# Editing a minibinder against a Bacteroidota WG repeat-containing protein

The target, a WG repeat-containing protein from Bacteroidota: MKMFLILTISLLSFHMVSAQLTPFKDKETQLYGYKSPTGAIIVAPQYSMANAFRNGMAAVNKGAVVKNVTANGGKWGFLDSAGHVAIPLIYDYVQDFRGDSARVVKGRKKYLIDKTGKVIDEIRRYEIIRHPDPIDWKAKQ

The starting binder, a helical minibinder of 75 residues: MAKLSEAQKEVLGSLAKAFRENGDLFSVEELFEALSSEERKEVADYINETSDDPQFKQYINYTLKEVEKEEAEAQ

Backbone model:
């Protein structure tokens, strides 16, 4: 009796964790919004680009001009899991959240921000991962 | 113009992987700084035509514009 009750509660908790909004593109406006798992529109189409939720946050763009499936311009910010703007659309580029932080770009400056939008650190080139050296680039043409 | 060598395509693949997996925001920037405007266009055209990663394509196009802008302002 007790073992069955505990198992049921655990299964319900697991199902509640997986209920996420998903992005969709409105064919008439070509803008993105978000739907609940049941298909209800929670965020009306209004974004030029909209990412899937990662770690409870979704990157969105307003003002980009989309050409050949590539967005150019606009500003990026983030929605929270309820679909509200949690981080204002002030960034020129953003990466999805990894855990509790995300990398964002303003001009040539790169920052690490938390889920409240607070700047944690400025990311500098001395911290980059070594990429393949392009010295061989022209010799391989 | 599809003049990139297979070795150059491998370099771009490695940059895309570093971007996606490690959040590398500098390697493409450094490559573009070392390239001419014509070479940058060839790389950007290749990535935009062949990548299935919309975020990497956006980063490439953004970075191209910023590097070109910085060079123009330095004249």
């Amino acid at each position: 009796m007790k073992m069955f009750l505990i198992l049921t509660i655990s299964l319900l908790s697991f199902h509640m964790v997986s209920a996420q909004l998903t992005p969709f593109k409105d064919k008439e406006t070509q803008l993105y919004g978000y739907k609940s798992p049941t298909g209800a529109i929670i965020v009306a189409p209004q974004y030029s680009m909209a990412n899937a939720f990662r770690n409870g946050m979704a990157a969105v763009n307003k003002g980009a001009v989309v050409k050949n499936v590539t967005a150019n311009g606009g500003k990026w910010g983030f929605l929270d899991s309820a679909g509200h703007v949690a981080i204002p659309l002030i960034y020129d580029y953003v990466q999805d959240f990894r855990g509790d932080s995300a990398r964002v770009v303003k001009g040539r400056k790169k920052y690490l921000i938390d889920k409240t939008g607070k700047v944690i650190d400025e990311i500098r080139r001395y911290e980059i991962i070594r990429h393949p050296d392009p010295i061989d680039w022209k010799a391989k043409q | 113009m599809a003049k990139l060598s297979e070795a150059q395509k491998e370099v771009l693949g490695s940059l895309a992987k570093a971007f996606r997996e490690n959040g590398d925001l500098f390697s493409v920037e450094e490559l573009f700084e070392a390239l001419s405007s014509e070479e940058r266009k060839e790389v950007a055209d290749y990535i935009n035509e062949t990548s299935d990663d919309p975020q990497f394509k956006q980063y490439i196009n953004y970075t191209l514009k910023e590097v070109e802008k910085e060079e123009a302002e330095a004249q």

Much of the site lies on the target's strands, where Met49, Trp76, Asp92, Tyr93 and Val105 face the binder's helix 4. Nearby, a basic patch of target Arg108, Lys110 and Arg125 meets the glutamates of binder helix 2. A helical stretch of the target presents Trp137 and Lys140 to binder helix 1 and its neighbours.

Binding has not been measured, so every structure and outcome here is a computed prediction.

## 1. Y62D

Y62D is expected to weaken binding severely. In the starting design, binder Tyr62 on helix 4 lies against target Asp92 and Val105 and hydrogen-bonds to Asp92 and the Gly107 backbone. The edited binder cannot be placed reliably, but losing the ring and bringing a carboxylate near Asp92 are both plausible costs. The starting design remains the running best.

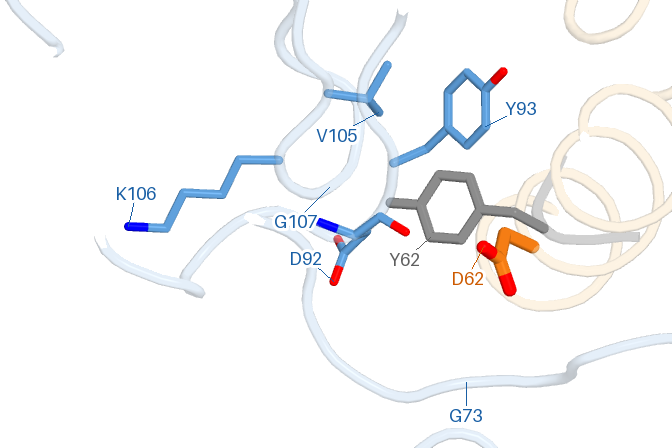
Y62D beside target Asp92, Val105 and Gly107, with the old side chain in gray, the new one in orange and target residues in blue. The close-ups each come from a single predicted structure, whose polar contacts are dashed; the discussion ignores those that don't recur across predictions.

## 2. A7S

If you make A7S, predicted binding stays put. Binder Ala7 on helix 1 rests against target Lys140, whereas serine only grazes Lys140 and Gln141. Binder Ser5 and Gln8 also lose contacts with Lys140, so this edge seems to tolerate some loosening. The edit is not kept.

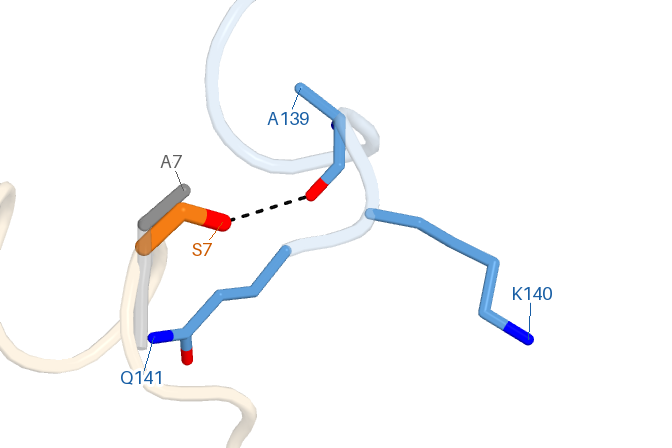
A7S with target Ala139, Lys140 and Gln141.

## 3. N61Q

With N61Q engineered in, the target is predicted to find the binder an essentially unchanged partner. Binder Asn61 on helix 4 brushes target Thr70 and Asn72. The longer glutamine settles against Asn72 to no evident advantage, and Asn61 stays.

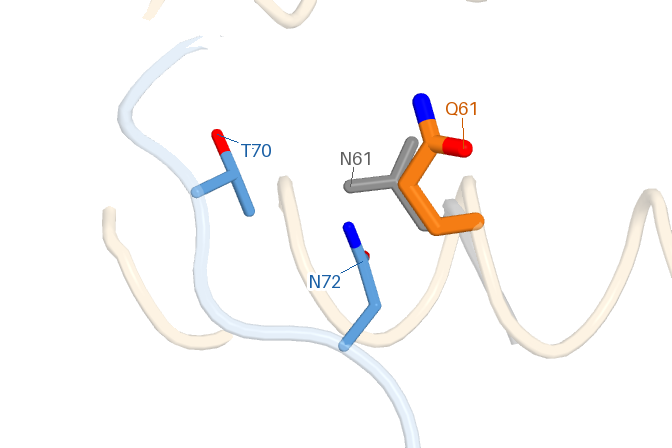
N61Q next to target Thr70 and Asn72.

## 4. P54F

P54F is expected to improve binding. Binder Pro54 on helix 4 has no lasting contact with the target, while phenylalanine reaches target Met49. An aromatic ring is a good partner for methionine's flexible, nonpolar side chain, which may explain the gain, although removing proline could also affect the helix. This design becomes the running best.

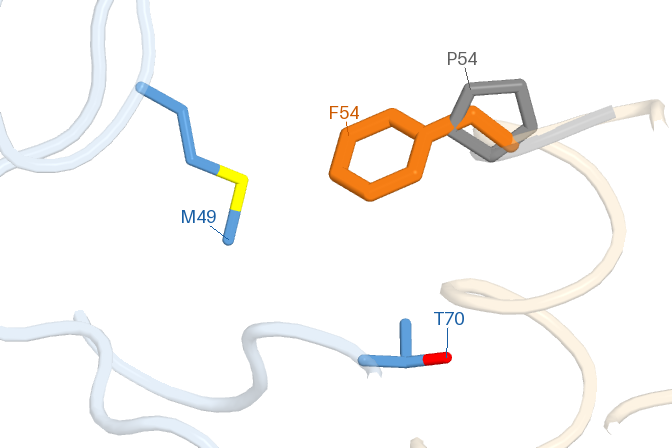
P54F with target Met49 and Thr70.

## 5. L15R

Make L15R, and predicted binding goes down. Binder Leu15 on helix 1 sits against target His131 and Pro132. Arginine instead hydrogen-bonds to the Pro132 backbone and forms a salt bridge with target Asp133, while binder Ser5, Gln8 and Val11 lose contacts with target Lys140 or Gln141. The polar gains apparently do not repay the lost packing, and Leu15 stays.

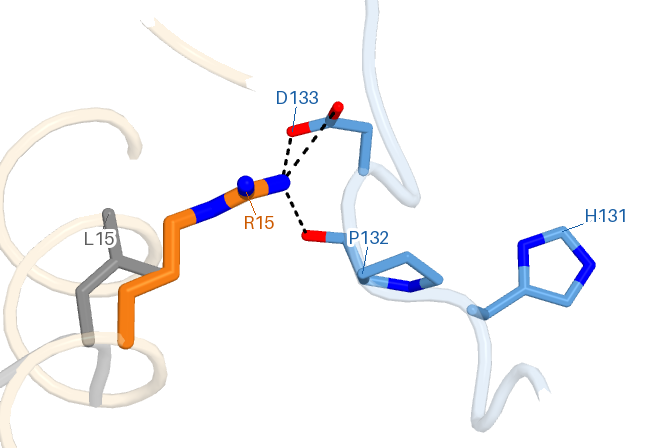
L15R alongside target His131, Pro132 and Asp133.

## 6. E21D

With E21D, the binder is modelled as an unchanged partner. Binder residue 21 on helix 1 hydrogen-bonds to target Arg98 through its backbone both before and after, which is probably why shortening the side chain matters little. The edit is set aside.

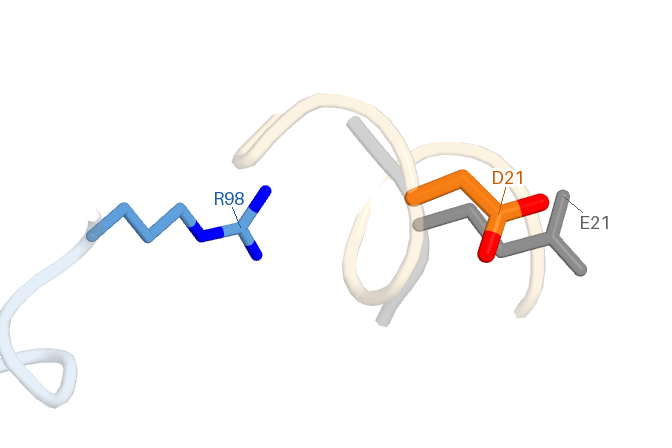
E21D near target Arg98.

## 7. F54L

F54L is expected to leave binding as is. The binder trades phenylalanine's contact with target Met49 for leucine's with target Val66, and binder Asn48 now meets target Thr70. One nonpolar contact seems to substitute for another. The running best keeps Phe54.

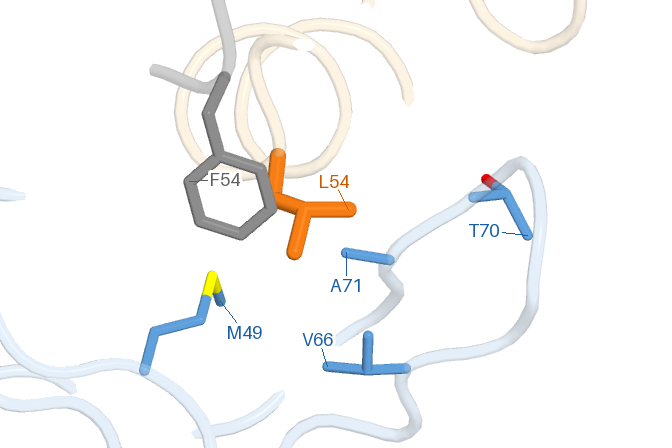
F54L among target Met49, Val66, Thr70 and Ala71.

## 8. F54W

If you make F54W, computed binding holds steady. The larger ring lies against target Asn51 and Trp76 instead of Met49. Since leucine, phenylalanine and tryptophan fare alike, this binder position appears to accept hydrophobic side chains of several shapes. Phe54 stays.

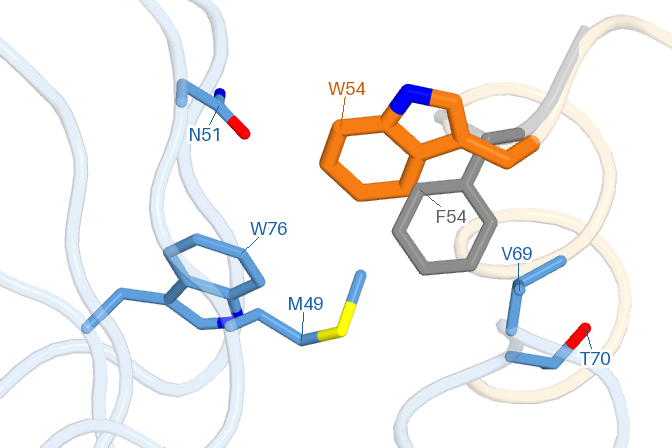
F54W with target Met49, Asn51 and Trp76.

## 9. L25F

With L25F built in, the target is predicted to find much the same partner. Binder Leu25, in the loop before helix 2, contacts target Gln95, Arg103 and Lys110, and phenylalanine adds Tyr93 and Val105. Those gains may be offset elsewhere: binder Glu21 and Gly23 lose backbone hydrogen bonds to the target, and binder Glu29 loses its salt bridge to target Arg125. Leu25 is retained.

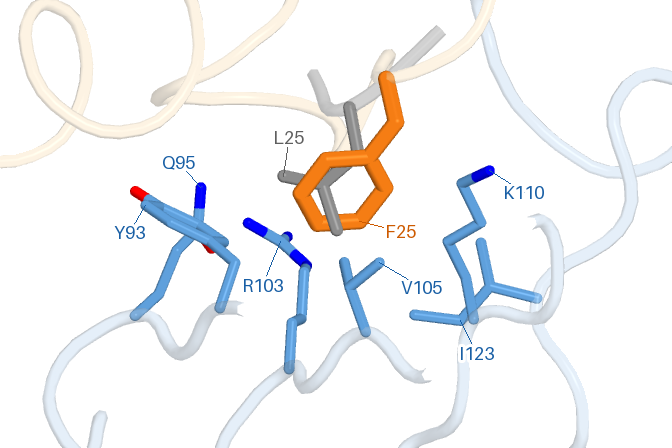
L25F amid target Tyr93, Gln95, Arg103, Val105 and Lys110.

## 10. Y59F

Y59F is expected to weaken binding. Either ring at this position on binder helix 4 lies against target Tyr93, but without the hydroxyl, neighbouring binder Tyr62 loses its hydrogen bond to target Asp92. The hydroxyl may help seat the helix, though the direct contacts do not show how. The edit is dropped.

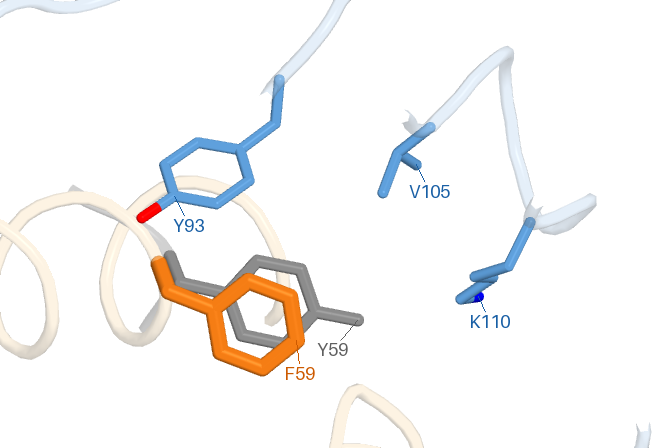
Y59F with target Tyr93, Val105 and Lys110.

## 11. E29T

Make E29T, and predicted binding falls sharply. Binder Glu29 on helix 2 forms salt bridges with target Arg108, Lys110 and Arg125, whereas the short, neutral threonine only skims Arg125. The likely cost is removing a well-placed counter-charge from a cluster of positive side chains. Glu29 stays.

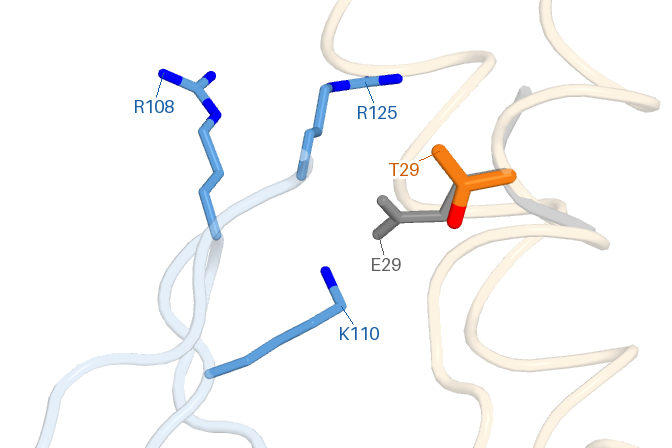
E29T facing target Arg108, Lys110 and Arg125.

## 12. Y59T

With Y59T, the target is predicted to find the binder a far looser partner. Threonine hydrogen-bonds to target Tyr93 through side chain and backbone, but the ring packing is gone. Taken with Y59F, this suggests that binder position 59 benefits from the whole tyrosine, as neither a bare ring nor a short alcohol replaces it. The edit is discarded.

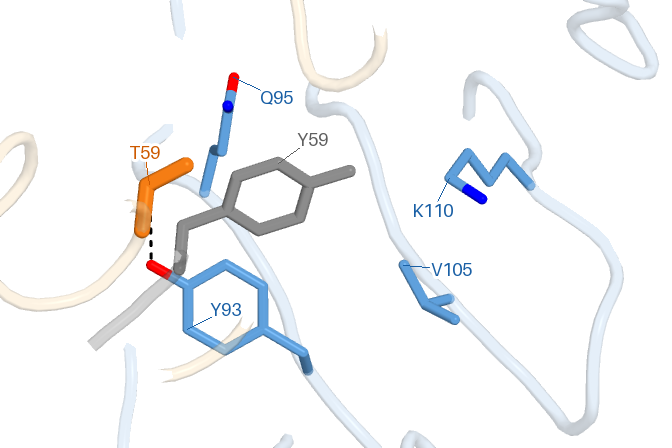
Y59T with target Tyr93, Gln95, Val105 and Lys110.

## 13. L25Y

L25Y is expected to weaken binding greatly. Like phenylalanine, tyrosine reaches target Tyr93 and Val105, but it gives up Gln95, and adjacent binder Asp24 makes new contacts with target Ile128, Arg130 and His131. Because phenylalanine is tolerated, the hydroxyl is the likely problem, perhaps being hard to bury without shifting the loop. Leu25 stays.

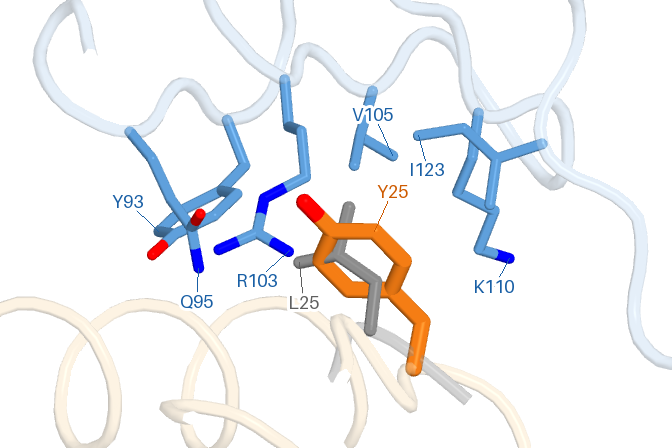
L25Y among target Tyr93, Gln95, Arg103, Val105 and Lys110.

## 14. Q8I

If you make Q8I, modelled binding goes down. Binder Gln8 on helix 1 hydrogen-bonds to the backbone of target Trp137 and lies along Trp137, Lys140 and Gln141. Isoleucine has no amide for that bond and makes no persistent contact. Binder Ser5 and Ala7 lose contacts too, suggesting that glutamine steadies this end of the helix. Gln8 is retained.

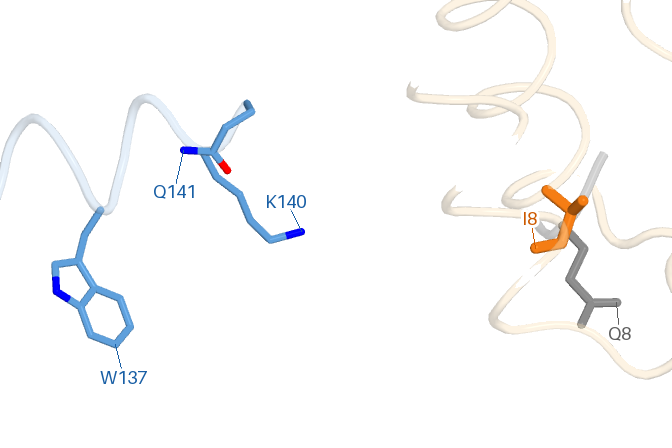
Q8I beside target Trp137, Lys140 and Gln141.

## 15. E39G

With E39G, the binder is predicted to be a looser partner. Binder Glu39 on helix 3 only brushes target Lys138 and Gln141, and glycine still grazes Lys138, so direct contacts explain little. Glycine may destabilise the helix, which would fit the rearranged contacts around target Lys140. The edit is not kept.

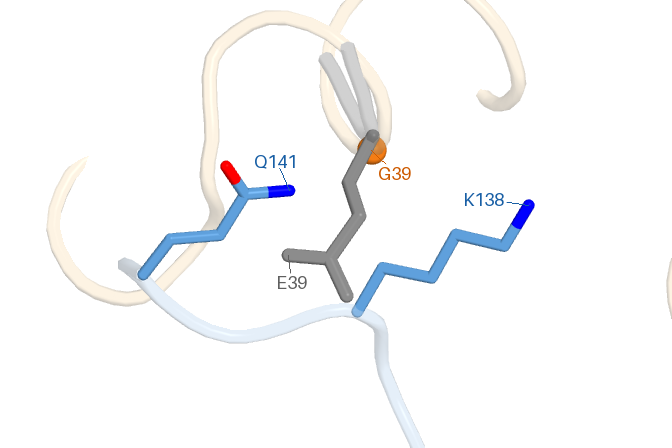
E39G near target Lys138 and Gln141.

## 16. L35Q

L35Q is expected to leave binding about where it is. In the binder loop after helix 2, glutamine lies against target Trp137 as leucine does, presumably using its methylene groups. Binder Tyr62 loses its hydrogen bond to target Asp92 here too, so that loss alone is unlikely to explain Y59F. Leu35 stays.

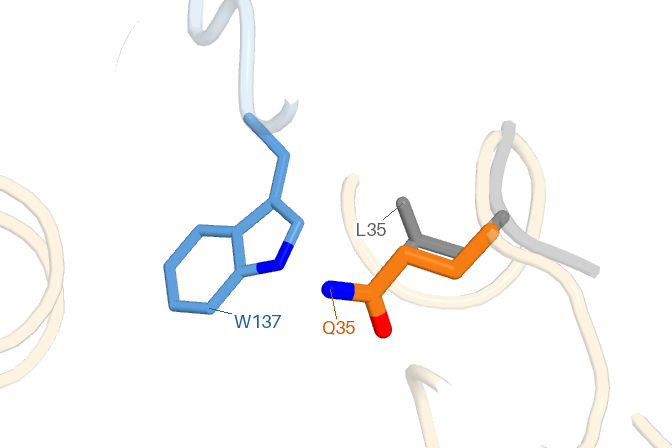
L35Q with target Trp137.

## 17. A34L

Make A34L, and predicted binding drops. Binder Ala34 on helix 2 touches target Pro134, and leucine also reaches Lys138. However, binder Ser5 and Gln8 lose contact with target Gln141, and Ser5 loses its hydrogen bond to the target's Lys140 backbone. The added bulk may nudge this target segment away from helix 1. Ala34 is retained.

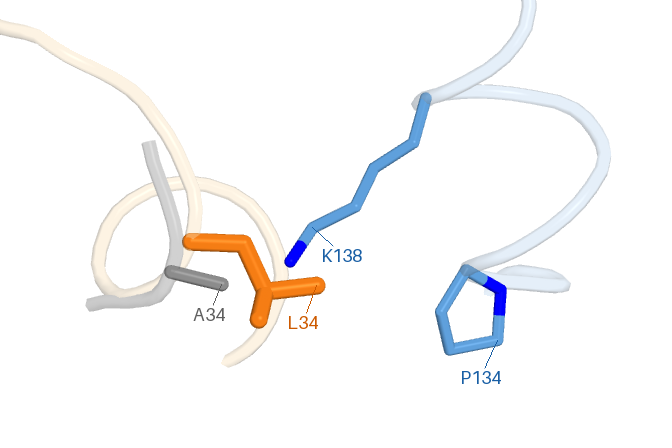
A34L next to target Pro134 and Lys138.

## 18. Q58F

If Q58F is engineered in, the target is predicted to find the binder a tighter partner. Binder Gln58 on helix 4 makes only glancing contacts, whereas phenylalanine nestles against target Met49, Ala71, Asn72, Trp76 and Tyr93. Covering this largely nonpolar, aromatic surface probably outweighs the hydrogen bonds lost from the binder's Gln55 backbone and Asn61. The edit joins P54F in the running best.

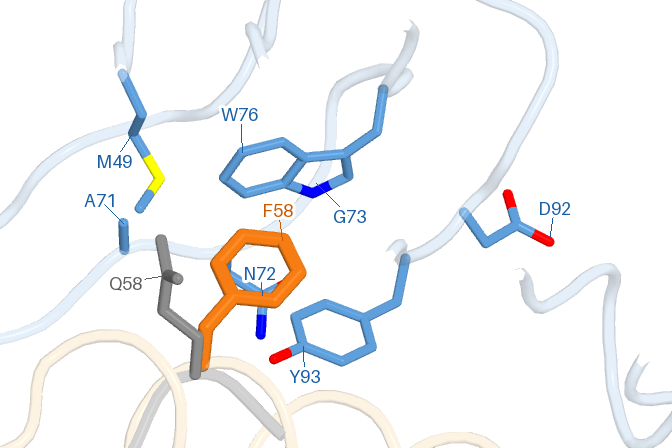
Q58F among target Met49, Ala71, Asn72, Trp76 and Tyr93.

## 19. L64F

L64F is expected to weaken binding drastically. Binder Leu64 on helix 4 has no stable contact with the target, and the edited binder's placement is uncertain, so contacts cannot explain the result. The larger ring might disturb packing between the binder's own helices. The edit is dropped.

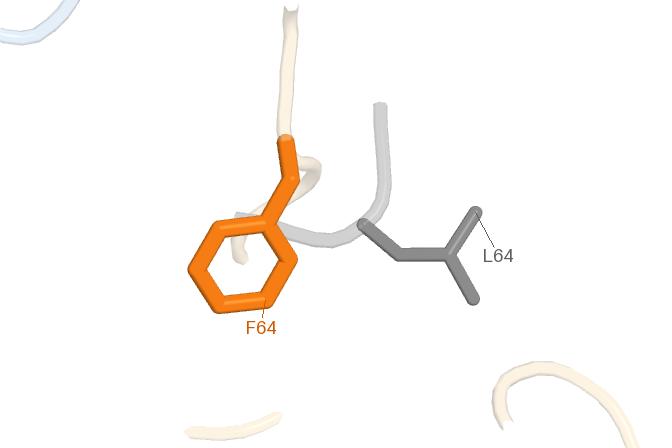
L64F laid onto the earlier design's pose, with no target residue close enough to draw.

## The best design

The best design carries P54F+Q58F and is predicted to bind far better than the start, with a confidently modelled interface.

Its sequence: MAKLSEAQKEVLGSLAKAFRENGDLFSVEELFEALSSEERKEVADYINETSDDFQFKFYINYTLKEVEKEEAEAQ

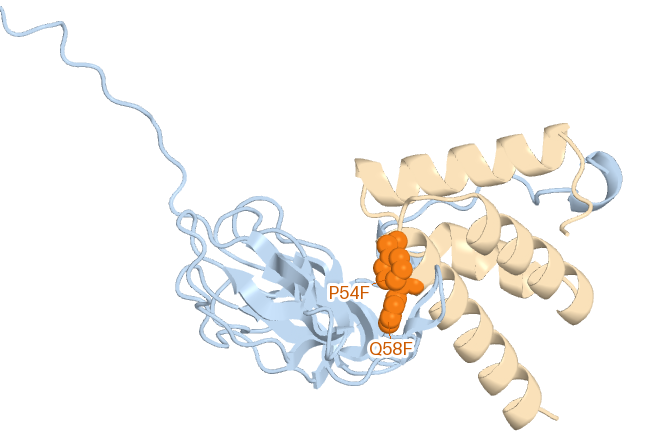
The whole final complex, with the target in pale blue, the binder in pale orange and the side chains changed by P54F+Q58F as orange spheres.

## What this target wants from a binder

The predictions favor an aromatic face on binder helix 4. Phe58 covers the target surface around Met49, Trp76 and Tyr93, and position 54 does about equally well with phenylalanine, leucine or tryptophan. Tyrosine is preferred over the replacements tried at binder positions 59 and 62, facing target Tyr93 and Asp92 respectively.

Opposite target Arg108, Lys110 and Arg125, they favor an acidic side chain at binder position 29, with leucine or phenylalanine at nearby position 25. Around target Trp137, they favor binder Gln8 for its hydrogen bond to the target backbone, set among nonpolar residues, although binder position 35 also accepts glutamine.

On the binder, the predictions argue against tyrosine at 25, arginine at 15, leucine in place of the small Ala34, glycine at 39 and phenylalanine at 64. Extra contacts alone are no guarantee: the predicted gains come from placing hydrophobic side chains where the binder previously made little contact with a nonpolar patch of the target.